# Side-chain replacements in a minibinder against ribonuclease P protein

The target was the ribonuclease P protein component from Croceimicrobium: MDQSFPQNERLKSPQRISEIYTSGTKLKHSFFLLFYLAGEEEQSRIAFAVPKRKIASAVGRNRIKRKLREIYRLHKEALPQEAPQDFILLYLGAADADYQKLEKAYLKLWEKWHNAPKV

The starting binder was a helical miniprotein of 66 residues: SLEDMSEEELRNEGLSFAAEIIRSLLPDELLKEGESPEEVMRRIFSPEIVERNAEEGVELLYIIAQ

Backbone model:
């Protein structure tokens, strides 16, 4: 089972990131805010944002990012398997959130996404 | 609080928030030493796009204040 986070699953283009951020559909759950648009590629892509406004410490932000990337790698099936999408996942929670709390909210977020009206 | 901010103060906070988020998502190769997040945004994007990002930043400030 491929549990990596390869380059073709990463959202990196500045112009695309801005487009998703300004024009994307938003879905909120707990400490997550998800932005998304129909994908430009055959593979869904994702970027993780942990704002300094919420977590001032760079070490704290990187710790959260590592946890979210691990959760992503272990649960790729939670994301859409048809009709590729481009995602930005914004984390609005505290630096000390434990892994199980993050994982539970993350999986619930995708459950809500699957149940939401699609454009 | 957001309620006590002037329109200009709110727009500046929205821009700051948006710029910080966008910068945090960019690969390091696109960043220059010493640039603020706002400077990065203005270098990479047109003024129209910068303004759209600032407007969304204001919306996000309201979302996180709830």
């Amino acid at each position: 089972m491929d549990q990596s986070f390869p380059q073709n699953e990463r959202l990196k283009s500045p112009q695309r990131i801005s487009e998703i951020y300004t024009s994307g559909t938003k879905l909120k759950h707990s400490f997550f805010l998800l932005f998304y648009l129909a994908g430009e590629e055959e593979q869904s892509r994702i970027a993780f944002a942990v704002p300094k406004r919420k977590i001032a410490s760079a070490v704290g932000r990187n710790r959260i990012k590592r946890k979210l990337r691990e959760i992503y790698r272990l649960h790729k099936e939670a994301l859409p398997q048809e009709a590729p999408q481009d995602f930005i996942l914004l984390y609005l929670g505290a630096a000390d959130a434990d892994y199980q709390k993050l994982e539970k909210a993350y999986l619930k977020l995708w459950e809500k996404w699957h149940n939401a009206p699609k454009v | 609080s957001l309620e006590d901010m002037s329109e200009e103060e709110l727009r500046n906070e929205g821009l700051s928030f948006a710029a910080e988020i966008i910068r945090s998502l960019l690969p390091d190769e696109l960043l220059k030493e010493g640039e603020s997040p706002e400077e990065v945004m203005r270098r990479i994007f047109s003024p129209e796009i910068v303004e759209r990002n600032a407007e969304e930043g204001v919306e996000l400030l309201y979302i996180i204040a709830q």

The site on the target combined a helix bearing Pro14, Ile17, Ser18, Tyr21 and Thr22 with a largely nonpolar strand surface that included Phe35, Ala47, Ala49, Ile88 and Leu90. Lys26, Lys28, Lys52 and Arg53 lent it positive charge. The binder met it with its first and third helices and a few loop residues.

All structures and effects below came from a structure prediction model, so real binding may differ. Each candidate was built on the current lead, initially the starting binder, and compared with it.

## L60W and I64S

On this prediction, L60W with I64S would make binding much weaker. Binder Leu60 had rested against target Tyr21 and Phe35, and binder Ile64 against target Leu92. The variant could not be placed reliably, so its contacts were unknown. Tryptophan may have been too bulky, or serine too small and polar.

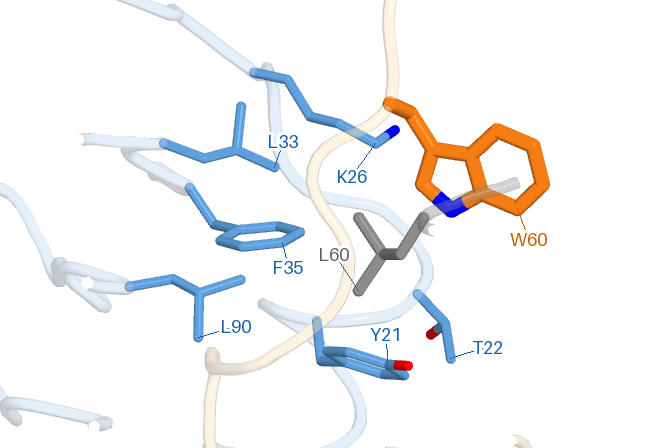
L60W overlaid on the earlier pose near target Tyr21 and Phe35, with the old side chain gray, the new one orange and target residues blue. These views use one predicted model apiece and draw its polar contacts as dashes; the text follows the consensus of the predictions, so the two can differ.

## E20D and G57A

The candidate carrying E20D and G57A roughly matched the current lead in predicted binding and was not kept. Binder Asp20, though shorter than glutamate, still lay against target Pro51 and Lys52, and added a hydrogen bond to the backbone of target Arg53. Binder Ala57 preserved the main-chain hydrogen bond to target Tyr21. Both conservative replacements seemed tolerable, although binder Ala18 and Ile22 lost touch with that tyrosine.

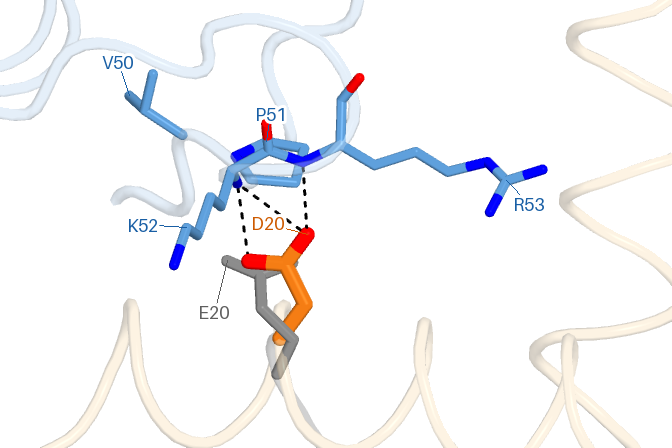
E20D beside target Pro51, Lys52 and Arg53.

## A18L, E20D and E56Q

Predicted binding after A18L, E20D and E56Q was about the same, leaving the lead unchanged. Binder Leu18 touched target Tyr21 as alanine had, while binder Asp20 kept only its contact with target Lys52. Binder Gln56 stayed against target Tyr21 and Thr22 but, being uncharged, gave up the salt bridge to target Lys26. That bridge therefore looked dispensable.

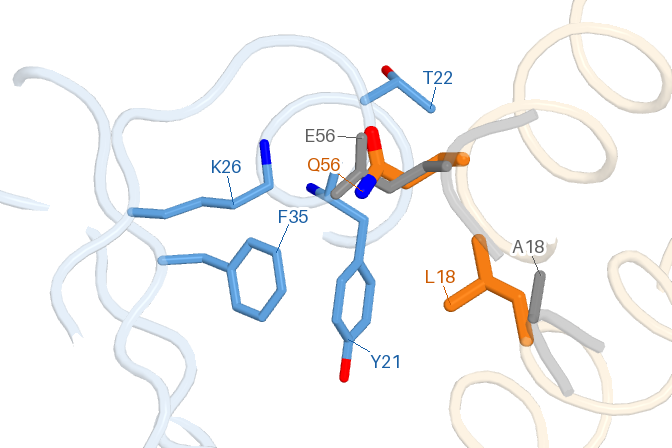
E56Q and A18L with target Tyr21, Thr22, Lys26 and Phe35.

## L30M, R52H and I63D

One would expect the L30M, R52H and I63D variant to bind far more weakly than the current lead. Binder Met30 retained the contact with target Pro14, and binder His52, like the arginine, only grazed target Thr22. Binder Ile63 had leaned on target Lys26 and Lys28, whereas aspartate formed a salt bridge with the former alone. Lysine has a long hydrocarbon stem, and covering it may have been worth more than pairing its charge. Binder Glu20 also slipped off target Pro51 and Lys52, so the cause was uncertain.

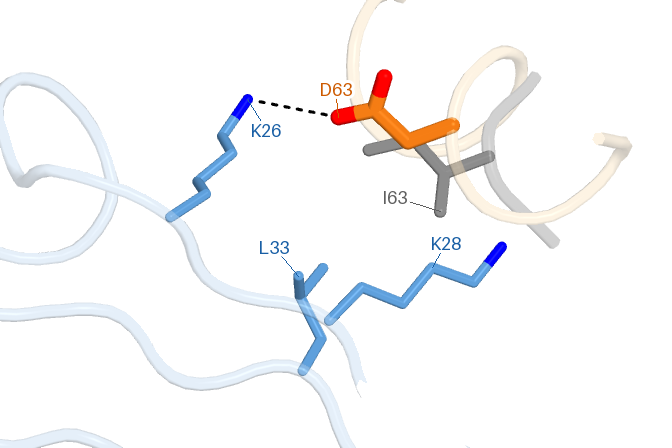
I63D next to target Lys26, Lys28 and Leu33.

## E13F and F45W

The model suggested that E13F with F45W would greatly weaken binding. Binder Glu13 had formed a salt bridge with target Arg53, and binder Phe45 had covered target Pro14 and Ser18. No trustworthy pose emerged for the variant. Phenylalanine could not supply the charge pair, and tryptophan may have crowded the target helix.

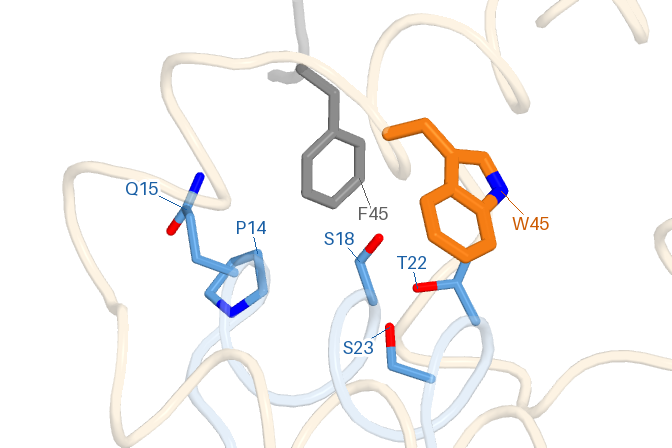
F45W overlaid on the earlier pose near target Pro14, Gln15 and Ser18.

## I49E and E56K

With I49E and E56K, the binder was predicted to perform about as well as the current lead, which stayed in place. Binder Ile49 had only brushed target Ser18, while glutamate hydrogen bonded to it. Binder Lys56 still lay along target Tyr21 and Thr22, but put a positive charge near target Lys26. Either the new hydrogen bond offset the repulsion, or charge mattered little there.

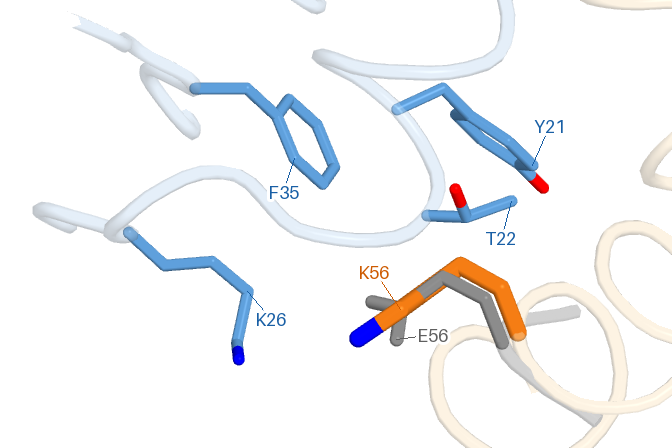
E56K among target Tyr21, Thr22 and Lys26.

## S24F and L25F

Binding after S24F and L25F was computed to be much weaker. Binder Ser24 had made little contact, and its phenylalanine replacement spread over target Ala49, Val50 and Pro51. Binder Leu25 had nestled among target Ile17, Ala47, Ala49 and Ile88, but phenylalanine reached only Ile17 and Ala47. Two adjacent rigid rings probably fitted this surface poorly, despite their hydrophobicity.

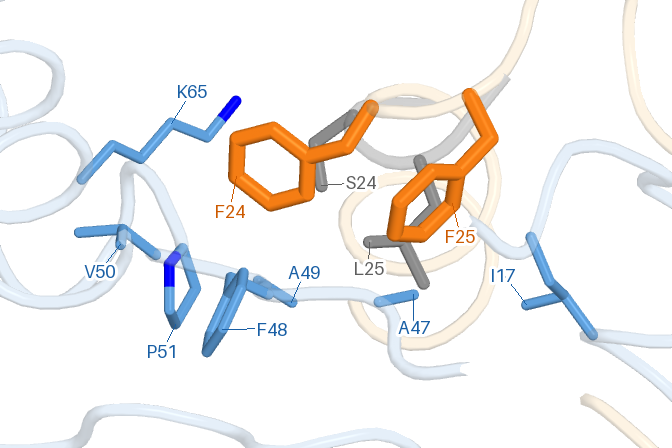
L25F and S24F over target Ile17, Ala47, Ala49 and Pro51.

## F45T and E56Q

The F45T and E56Q variant would be expected to bind far less tightly than the current lead. It had no dependable pose from which to read contacts. Since E56Q had already appeared in a neutral candidate, suspicion fell on binder Thr45, a small polar substitute for the ring that had covered target Pro14 and Ser18.

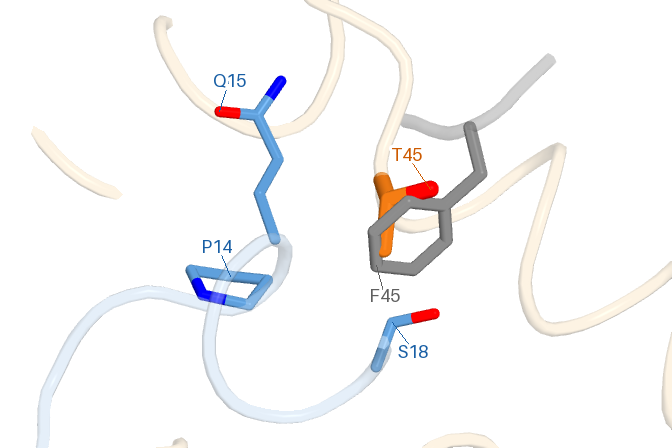
F45T near target Pro14, Gln15 and Ser18.

## L26Y, I49E and I64L

By this prediction, L26Y, I49E and I64L together would weaken binding. Binder Tyr26 extended leucine's contact with target Pro14 to target Lys12 and Ile17, and hydrogen bonded to the Lys12 backbone. Binder Leu64 kept target Leu92 and added target Lys54, while binder Glu49 found no lasting partner this time. Binder Ile22 left target Tyr21, but that had also happened in a neutral candidate. The contacts did not explain the decline.

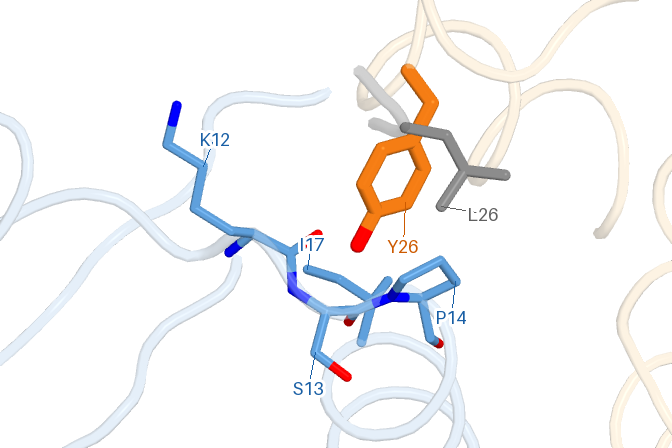
L26Y beside target Lys12, Pro14 and Ile17.

## I21V and F45V

The candidate bearing I21V and F45V fell far short of the current lead in predicted binding. Binder Ile21 had spanned target Tyr21 and Leu90, and valine, one carbon shorter, reached only the tyrosine. Binder Val45 touched target Gln15 instead of Pro14 and Ser18. Both replacements stayed nonpolar, so the likely problem was lost reach and volume.

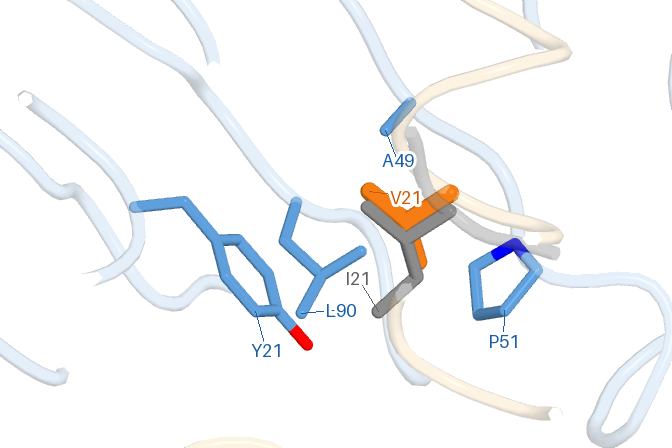
I21V with target Tyr21 and Leu90.

## E13R, A18G and I21S

Modelled binding after E13R, A18G and I21S was much weaker, and the binder shifted on the target. Binder Arg13 touched target Pro117, in place of glutamate's salt bridge to target Arg53. Binder positions 18 and 21 both left target Tyr21: glycine made a backbone hydrogen bond to target Lys26, which serine merely skimmed. Reversing a charge while removing nonpolar anchors plausibly unseated the first helix.

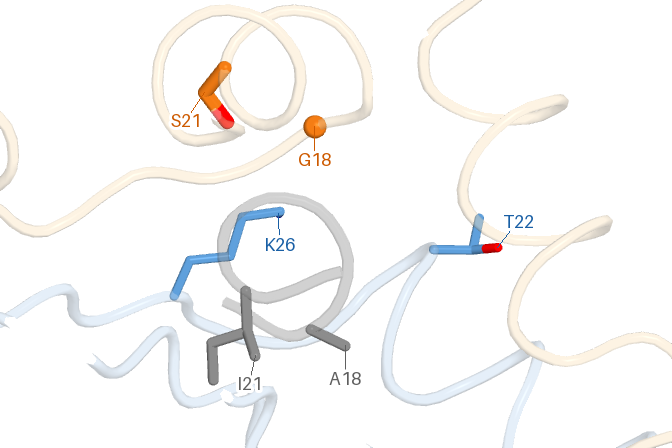
I21S and A18G near target Thr22 and Lys26, with the old binder overlaid on the new pose.

## F45Y and L60F

One would expect F45Y with L60F to bind more weakly than the current lead. Binder Tyr45 kept the contacts with target Pro14 and Ser18 and hydrogen bonded to the Pro14 backbone. Binder Phe60 added target Lys26 to leucine's partners, target Tyr21 and Phe35. However, binder Phe17 lost target Pro51, and binder Gly57 lost its hydrogen bond to target Tyr21. The larger side chains may have disturbed their neighbors' fit.

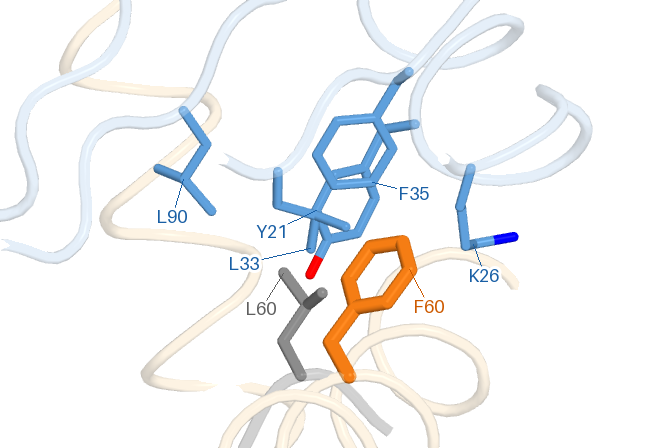
L60F among target Tyr21, Lys26 and Phe35.

## F17V and E56M

On this prediction, F17V and E56M would make little difference to binding, and they were not adopted. Binder Val17 retained target Arg53 but no longer reached target Pro51. Binder Met56 lay against target Tyr21 and Thr22 without glutamate's salt bridge. Glutamine, lysine and methionine had now all been tolerated there, suggesting that a flexible, unbranched chain mattered more than its charge.

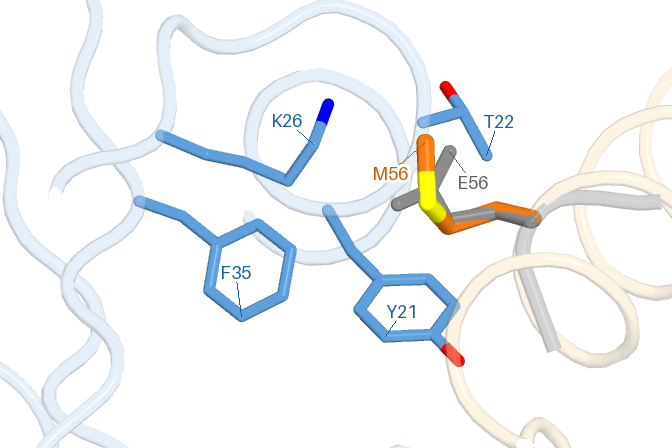
E56M beside target Tyr21, Thr22 and Lys26.

## E56Q and L60F

Carrying E56Q and L60F, this candidate underperformed the current lead in predicted binding. Binder Gln56 again gave up the salt bridge to target Lys26, and binder Phe60 again added contact with that lysine. Binder Asn53 and Gly57 lost their interactions with target Tyr21. With L60F now in two weaker candidates and E56Q tolerated once, the ring was the likelier culprit, though it was never tested alone.

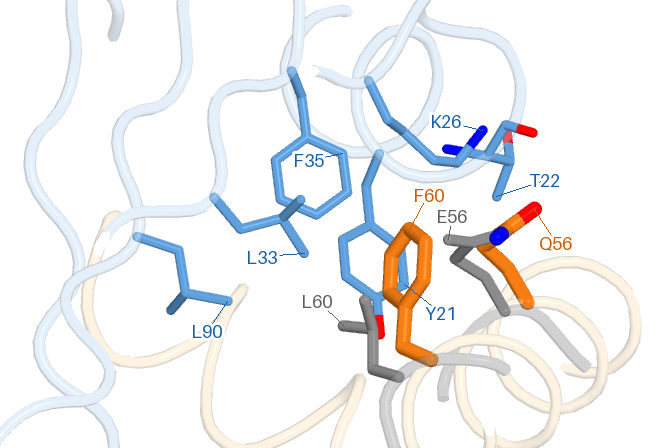
L60F and E56Q around target Tyr21, Lys26 and Phe35.

## E13Q and N53L

Binding after E13Q and N53L was predicted to be stronger, and this candidate became the current lead. Binder Gln13 held target Arg53 by a hydrogen bond instead of a salt bridge. Binder Leu53 gave up asparagine's hydrogen bond to target Ser18 but stayed against target Tyr21 and Thr22. Binder Arg52 also gained contacts with target Thr22 and Ser23. Leucine favors helices and offers an aromatic ring a nonpolar neighbor, which plausibly helped, although neither replacement was isolated.

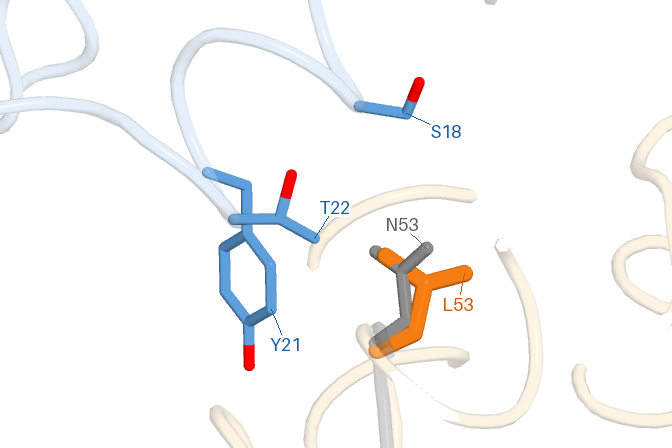
N53L next to target Ser18, Tyr21 and Thr22.

## I44L, L53F and E56Y

The I44L, L53F and E56Y variant would be expected to bind much more weakly than the current lead. Binder Leu44 lost isoleucine's faint contact with target Pro14. Binder Phe53 and Tyr56 both pressed against target Tyr21 and Thr22, the former adding target Ser18 and the latter trading a salt bridge for a hydrogen bond to the target Thr22 backbone. Binder Ile21, meanwhile, came away from target Tyr21, perhaps crowded out by the new rings.

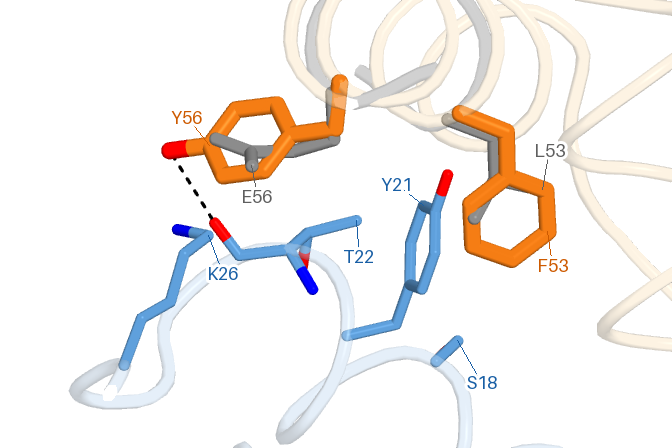
E56Y and L53F with target Ser18, Tyr21, Thr22 and Lys26.

## Q13E, R23Y and M41L

According to the model, Q13E, R23Y and M41L would strengthen binding, and all three were carried forward into the new lead. Binder Glu13 restored the salt bridge to target Arg53, which binder Glu20 now paired with too. Binder positions 23 and 41 had no steady target contact before or after. They may have acted through the binder's own fold, and removing an arginine may also have suited this basic site.

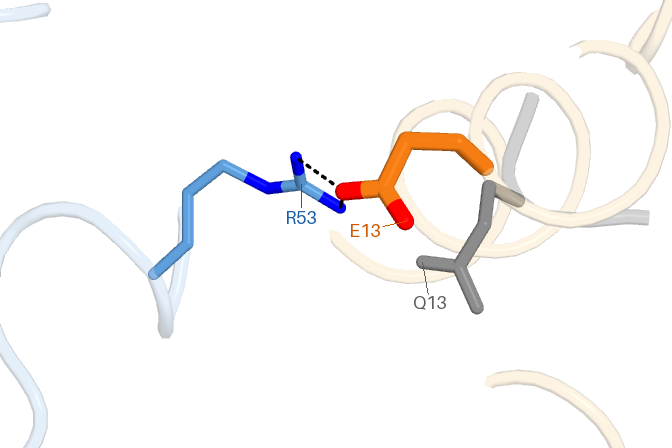
Q13E facing target Arg53.

## E20L, L30D and E56Y

This candidate, with E20L, L30D and E56Y, was predicted to lag far behind the current lead in binding. Binder Glu20 had lain along target Pro51, Lys52 and Arg53, engaging both the arginine's backbone and its charge. Leucine kept only a nonpolar contact with the arginine. Binder Asp30 nearly lost leucine's contact with target Pro14, and binder Tyr56 replaced the salt bridge to target Lys26 with a hydrogen bond. Any of these could have contributed.

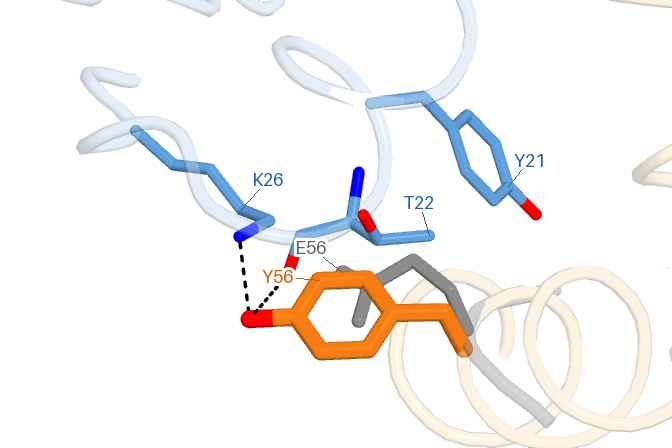
E56Y beside target Tyr21, Thr22 and Lys26.

## S16V and E59W

Computed binding after S16V and E59W was weaker. Binder Ser16 had hydrogen bonded to target Arg53, which valine's side chain could not do, and binder Glu20 lost its salt bridge to the same arginine. Binder Glu59 had only grazed target Lys26, and tryptophan found no stable partner. Disrupting the polar network around the arginine was the likelier cause.

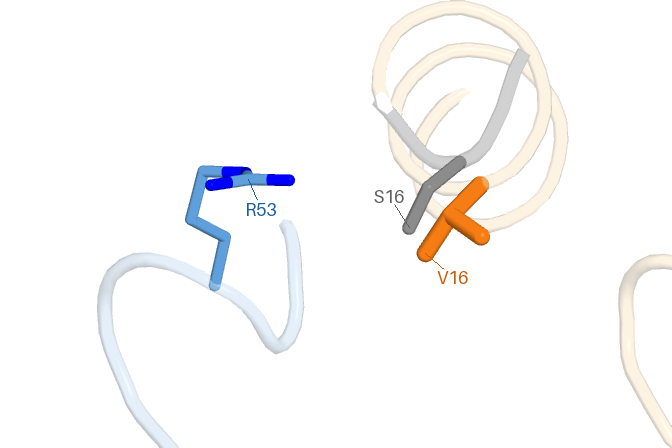
S16V near target Arg53.

## What the predictions favored

The best design came from the Q13E, R23Y and M41L candidate. With Glu13 restored, it differed from the start by R23Y, M41L and N53L, and its predicted binding was far stronger, with a confidently modelled interface.

Its sequence was: SLEDMSEEELRNEGLSFAAEIIYSLLPDELLKEGESPEEVLRRIFSPEIVERLAEEGVELLYIIAQ

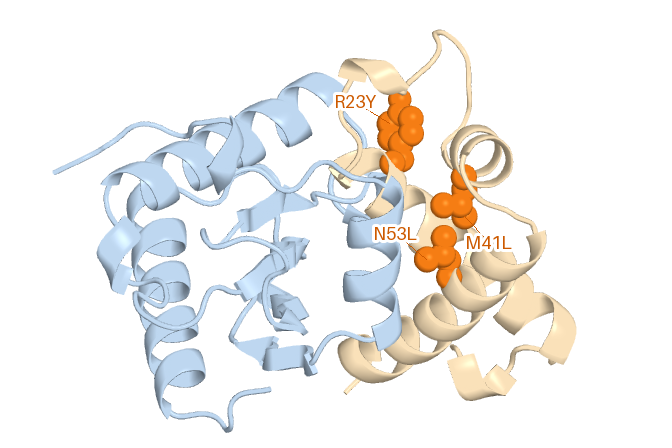
The final complex, with the target pale blue, the binder pale orange and side chains that differ from the start as orange spheres.

Because replacements always came in groups, the preferences at single positions remained inferences. The predictions favored medium aliphatic side chains around target Tyr21, namely binder Ile21, Leu53 and Leu60, with binder Leu25 lying between target Ile17 and the strands. Over target Pro14 they favored binder Phe45, supported by Leu26 and Leu30. Every candidate that changed binder position 21, 25, 45 or 60 was predicted to bind more weakly.

At target Arg53, they favored acids and hydrogen-bonding groups: binder Glu13, Ser16 and Glu20, with aspartate tolerated at position 20 earlier on. Near target Lys26, charge seemed less important. Binder position 56 accepted several long, flexible side chains, while nonpolar Ile63 and Ile64 covered target Lys26 and Leu92 respectively.

The predictions argued against new aromatic bulk at binder positions 24, 25, 53, 56 and 60, against shrinking Ile21 or Phe45, and against replacing the polar partners of target Arg53 with hydrophobic or positive residues.